# Exploring a minibinder against an ArnR1-like winged helix protein

The surface this binder covers is mostly helical, with aromatic and aliphatic side chains flanked by positively charged ones. It belongs to an ArnR1-like winged helix-turn-helix domain-containing protein from Clostridium homopropionicum. The structures here are computed, not measured, so every effect on binding is a prediction too.

Target sequence: MVTELFLNEIYNRISYLAYLYENRTSSINYDKNRISVFNFNLLIKKGYIEVYEDNENKLVTITEKGIEFILSHIEDFKKVS

Starting binder, 66 residues: SEVLARYKGLTPEQLANLLKVDEGAIRELVANGEMTQEVMDELSEYMNEEDLDRFEEVVLEAAEAQ

Predicted starting complex, target first:
């Protein structure tokens, strides 16, 4: 149960980054239903995403480092799916 | 928060600092069913990239041992 949840979180982390890559020309509102807080913070601290907050918005964009990561691993990700 | 109440009165930050250096404590929390998603989410705020990677690895290993 806990183990299955963690494996799904790793998969969701990569899927979330791919989603941001597909939408990289736009700023995306943070959606807590798409990614856990743990995974979101991990992506921030790895430098793969950036967050801009104002009074009403929490906008997320993929960074150049995040793009390099997802592109270098896209074949591995496709194999898992 | 609830993390404080469950682990001997530690704040989330204090617990995160302990778990960065004590893998046995991580395994104990996992074994007791106390390493929930809510707990991990709260602790993640206080860990850098290297600490998060190590923490996740130990949690996964401990969960598989269950």

Initially, binder helices 4 and 5 lie against target F6, V37, F38 and L42, with polar links to target R13, N41, K45 and K46. Each round makes replacements in the parent, the best binder so far, and is compared with it. The parent changes only when a variant comes out ahead.

## Round 1: D53E

What does a longer acid in helix 5 do?

Prediction: D53E is advantageous and enters the parent. Binder D53 forms a salt bridge with target K46. Glutamate keeps it and also packs against that lysine, while binder L52 gains contact with target K45. The extra packing may account for the gain in this setting.

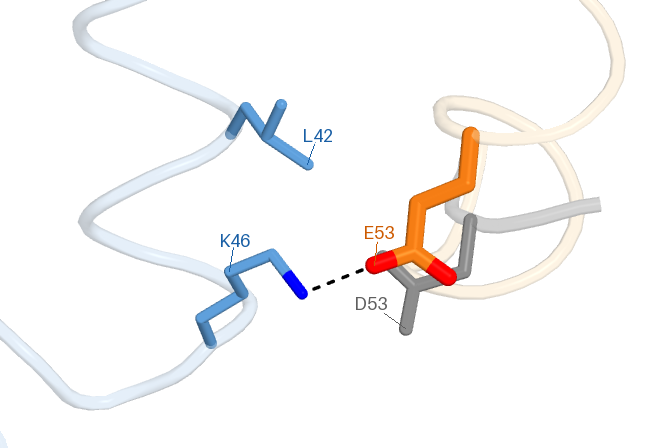
D53E beside target L42 and K46, with the old side chain gray, the new one orange and target residues blue. Each close-up shows one of several predicted models, with close polar atoms joined by dashes; the text goes by what most predictions agree on, which may be fewer bonds.

## Round 2: R6N, M40I, D41A

How do two helix 4 replacements fare alongside one in helix 1?

Prediction: R6N, M40I and D41A together are very damaging, leaving no reliable binding pose. In the parent, M40 rests on target F38, and D41 touches target V37 and hydrogen-bonds to the F38 backbone. Binder R6 has no lasting contact. Alanine cannot make that hydrogen bond with its side chain, but the three effects cannot be separated.

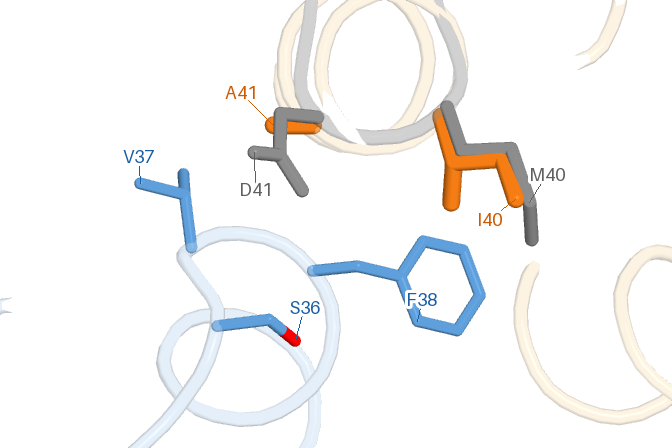
D41A and M40I overlaid on the parent's pose, near target S36, V37 and F38.

## Round 3: E53T, E56W, E61R

What happens when helix 5 gives up three acids?

Prediction: with E53T, E56W and E61R, affinity decreases sharply and the binder's placement becomes uncertain. Binder E53 pairs with target K46. Binder E56 pairs with target R13 and touches F38, though it also sits near the like-charged E9. Binder E61 makes no consistent contact. Losing the salt bridges is a plausible cause.

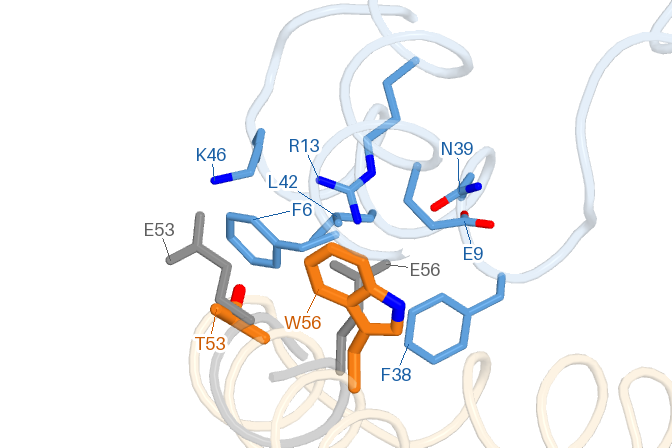
E56W and E53T among target F6, E9, R13, F38, N39, L42 and K46.

## Round 4: M40W

How does tryptophan compare with methionine in helix 4?

Prediction: the M40W variant is expected to be a much weaker binder, with no dependable pose. Flexible M40 fits against target F38, where a rigid double ring may be too bulky.

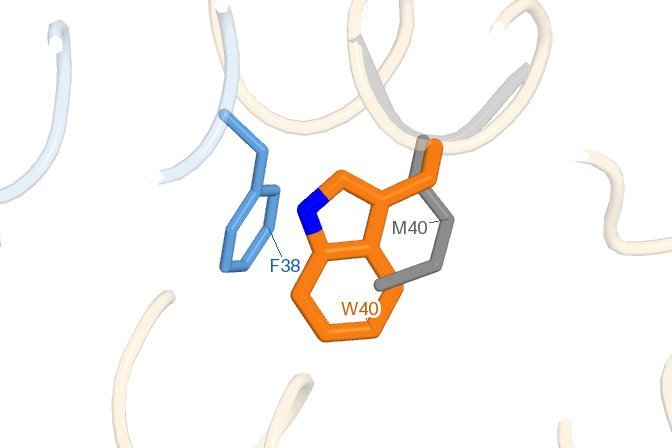
M40W overlaid on the parent's pose, beside target F38.

## Round 5: E49R, L52R, E64Y

What do two arginines and a tyrosine do in helix 5?

Prediction: E49R, L52R and E64Y come out far behind, and the complex cannot be modelled with confidence. In the parent, E49 lies against target K45 and K46 and pairs with the latter, L52 packs against target F38, L42 and K45, and E64 only grazes target T3 and L5. The arginines could repel the lysines or spoil hydrophobic packing, though no replacement is isolated.

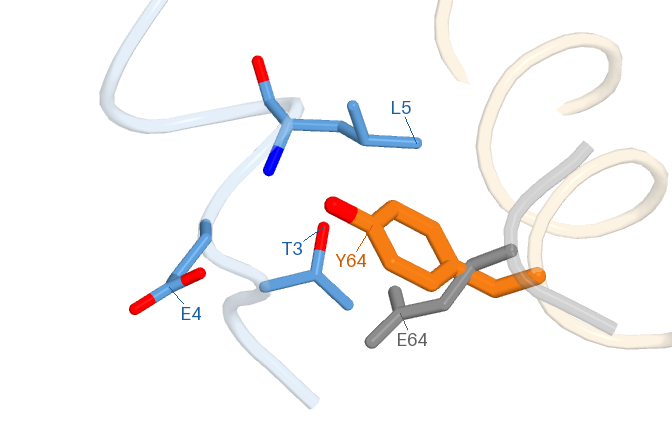
E64Y overlaid on the parent's pose, near target T3, E4 and L5.

## Round 6: F55Y

Does one added hydroxyl matter?

Prediction: F55Y is highly damaging and yields no trustworthy pose. Binder F55, in helix 5, packs against target F38. Tyrosine keeps the ring, so its hydroxyl may be crowded or buried without a partner.

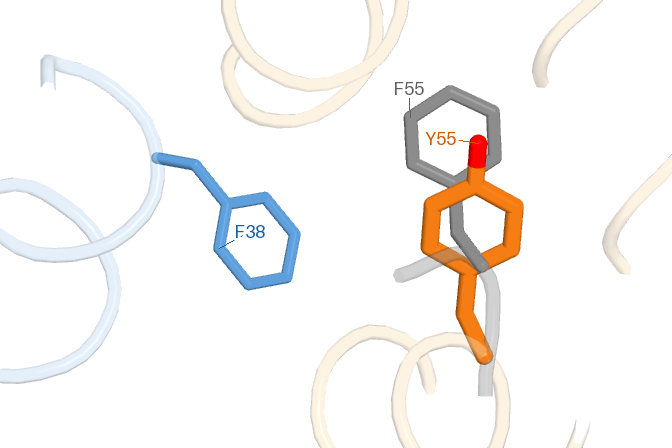
F55Y beside target F38.

## Round 7: N32K, D41A

How does D41A fare with a different companion?

Prediction: N32K with D41A greatly decreases affinity, and the pose is unresolved. Binder N32, in helix 3, has no regular contact with the target. Suspicion therefore falls on losing D41's hydrogen bond to the target F38 backbone, as in round 2, although D41A is never tested alone.

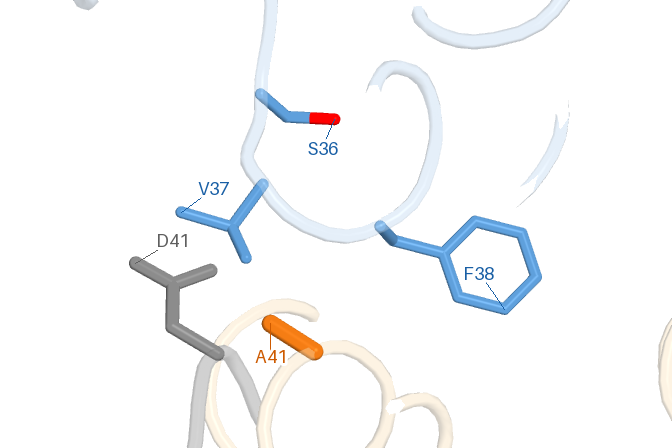
D41A near target S36, V37 and F38.

## Round 8: M40F

What about a single aromatic ring at binder position 40?

Prediction: M40F falls far behind the parent, without a credible pose. Phenylalanine is hydrophobic like methionine, but stiffer and broader. Together with M40W, this suggests that the space beside target F38 favors a slender, flexible chain.

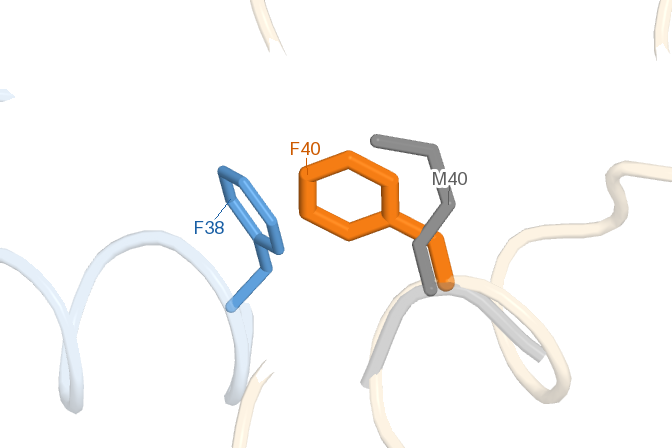
M40F overlaid on the parent's pose, beside target F38.

## Round 9: E45Y, E50K

What follows when two glutamates become tyrosine and lysine?

Prediction: E45Y with E50K is expected to make a stronger binder, and both enter the parent. Binder E45, in helix 4, engages target K45 through a backbone hydrogen bond. Tyrosine preserves this and lays its ring against target V37 and N41, while binder L52 loses contact with target K45. Binder position 50 has no steady contact before or after. The ring is the visible explanation, but E50K may contribute.

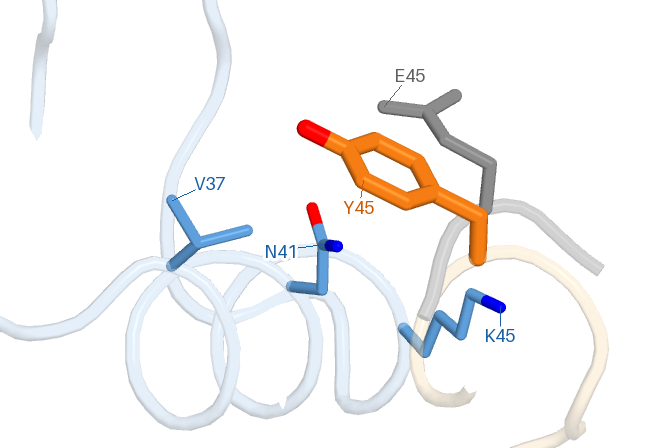
E45Y with target V37, N41 and K45.

## Round 10: Y45Q, V59R, L60F

How does the binder respond to changes at two separate patches?

Prediction: Y45Q, V59R and L60F make a far weaker binder whose position is uncertain. Glutamine removes the ring that covers target V37 and N41. Binder V59 and L60, in helix 5, both touch target F6, where added charge or bulk could be unwelcome. Any of these might be responsible.

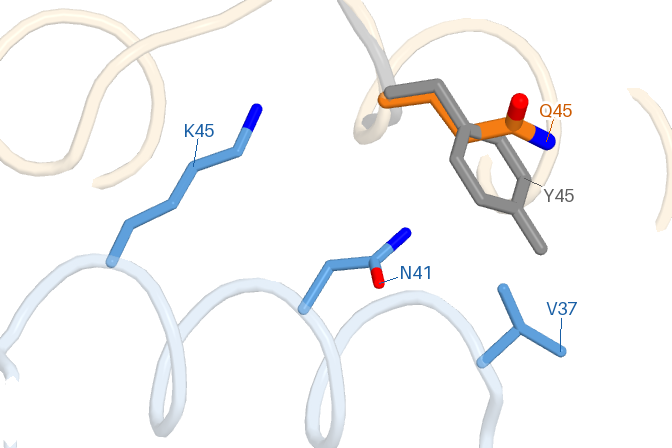
Y45Q overlaid on the parent's pose, near target V37, N41 and K45.

## Round 11: E53D

What does returning to aspartate do?

Prediction: E53D is tolerated, with about the same affinity, so the parent keeps E53. Both acids form a salt bridge with target K46. The extra packing seen in round 1 is absent from this parent, which may explain why length now matters little.

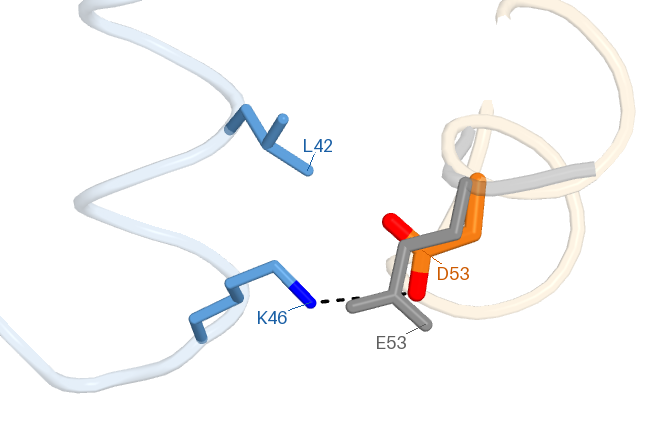
E53D beside target L42 and K46.

## Round 12: E49K

What if only the charge-bearing residue at binder position 49 changes?

Prediction: E49K sharply decreases affinity, and no convincing pose emerges. Binder E49 lies along target K45 and K46, forming a salt bridge with K46. Lysine probably turns that attraction into repulsion.

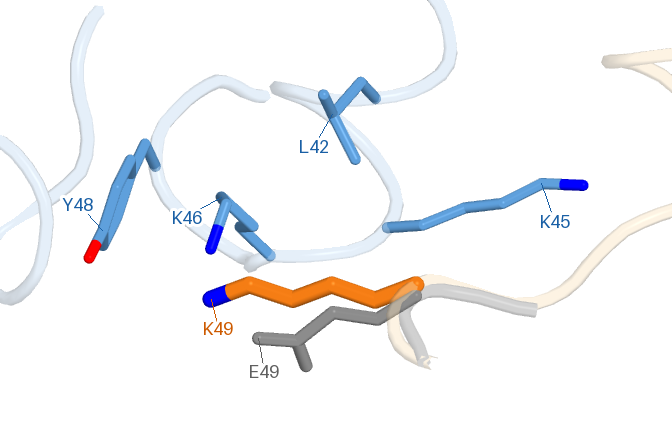
E49K overlaid on the parent's pose, near target L42, K45, K46 and Y48.

## Round 13: V59M

How does a longer hydrophobic chain fare in helix 5?

Prediction: V59M comes out ahead and joins the parent. Methionine, like valine, packs against target F6. Elsewhere, binder A63 gains contact with target T3, while binder E49 loses target K45 and binder E56 loses target F38. The helix may settle differently, but these contacts do not clearly explain the gain.

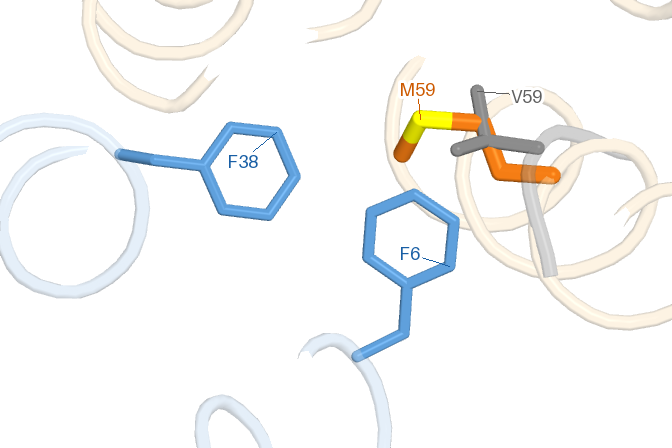
V59M with target F6 and F38.

## Round 14: S44D, E49K

What does an acid in helix 4 do in combination with E49K?

Prediction: S44D with E49K is severely damaging, leaving the pose in doubt. Binder S44 touches target F38 and hydrogen-bonds to N41, with a backbone hydrogen bond to K45. Aspartate might disturb this fit, but E49K, which gives up the salt bridge to target K46, is already very damaging alone in the prediction.

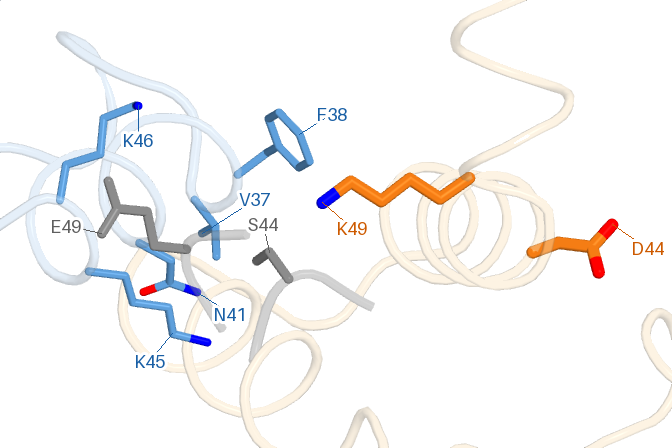
S44D and E49K overlaid on the parent's pose, near target V37, F38, N41, K45 and K46.

## Round 15: L52G

What happens without a side chain at binder position 52?

Prediction: L52G is expected to be a far weaker binder, with no reliable placement. Leucine packs against target F38 and L42. Glycine probably leaves a gap there and may also loosen helix 5.

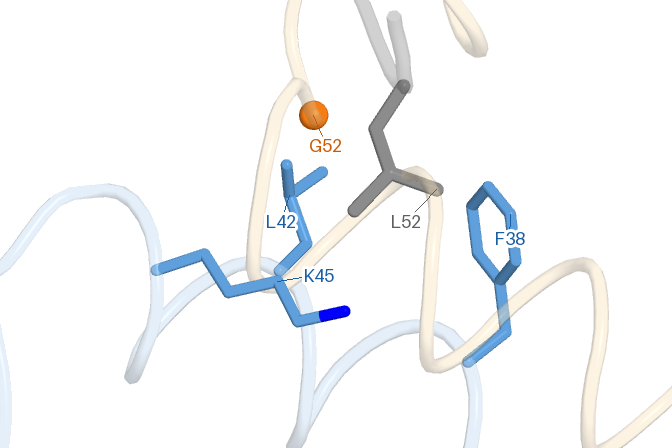
L52G overlaid on the parent's pose, near target F38, L42 and K45.

## Round 16: D41F, A63V

How do larger hydrophobic residues fare in helices 4 and 5?

Prediction: affinity decreases greatly with D41F and A63V, and the pose is unsettled. Phenylalanine cannot reproduce D41's hydrogen bond to the target F38 backbone. Binder A63 nestles against target V2, T3 and F6, with a backbone hydrogen bond to T3, so valine may crowd it. Either could be the cause.

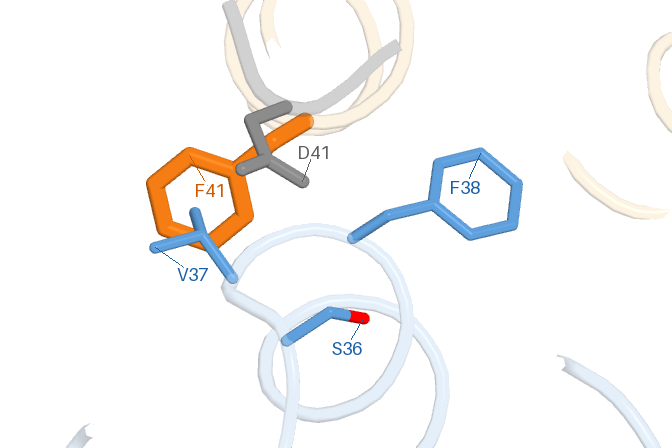
D41F overlaid on the parent's pose, near target S36, V37 and F38.

## Round 17: E56R

What does a charge reversal midway along helix 5 do?

Prediction: E56R comes out far behind, with no dependable model of the complex. Binder E56 touches target I10 and forms a salt bridge with target R13. Arginine would put like charges face to face, a likely reason for the loss.

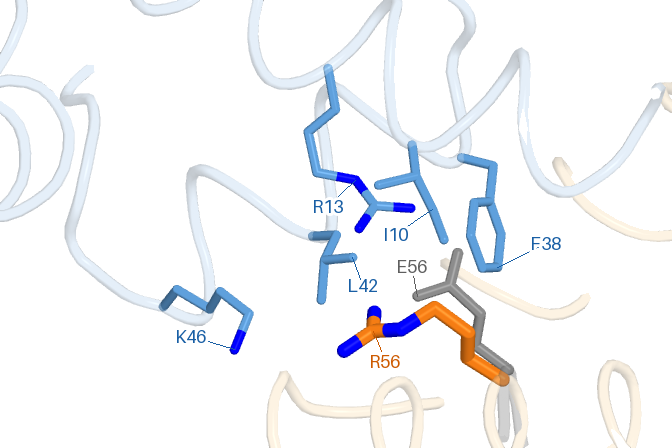
E56R overlaid on the parent's pose, near target I10, R13, F38, L42 and K46.

## Round 18: E2A, E53D, M59G

What is the effect of shortening three side chains?

Prediction: E2A, E53D and M59G together increase affinity, and all are kept. Binder position 2, in helix 1, makes no steady contact either way. D53 retains the salt bridge to target K46 without E53's packing. G59 only brushes target F6, which M59 packs against, and binder A63 loses that contact. Meanwhile, binder V30 reaches target V2, and binder Q37 and M40 reach target L5. Removing bulk may let the surfaces meet differently, but the gain belongs to the combination.

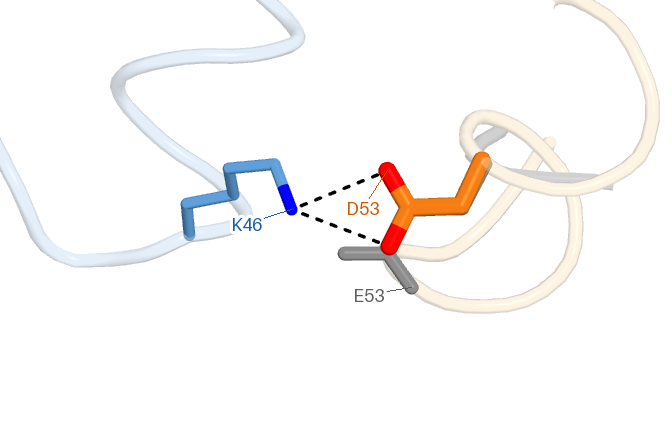
E53D beside target K46.

## The resulting design

The round 18 variant is the best overall. It has a confidently modelled interface and is expected to be a much stronger binder than the start, from which it differs by E2A, E45Y, E50K and V59G.

Final sequence: SAVLARYKGLTPEQLANLLKVDEGAIRELVANGEMTQEVMDELSYYMNEKDLDRFEEVGLEAAEAQ

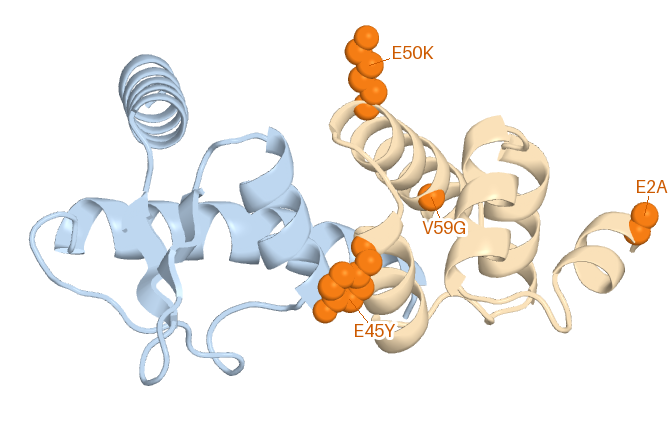
The final complex, with the target pale blue, the binder pale orange and side chains that differ from the start as orange spheres.

## What this target wants

The predictions favor close hydrophobic packing around target F38, supplied by binder M40, L52 and F55. Aromatics at 40, glycine at 52 and tyrosine at 55 are each predicted to be very damaging.

They also favor acids facing the target's positive charges: binder E49 and either acid at 53 for K46, and E56 for R13. Avoid positive side chains at 49 and 56.

In helix 4, the favored designs keep D41 and S44 for hydrogen bonds to the target F38 backbone and N41, with Y45 covering target V37 and N41. At the other end of the site, they keep L60 against target F6 and L7, and small A63 against target V2 and T3. Evidence for these positions comes only from combined replacements. Binder position 59 appears more adaptable, since both methionine and glycine occur in designs with improved predicted affinity.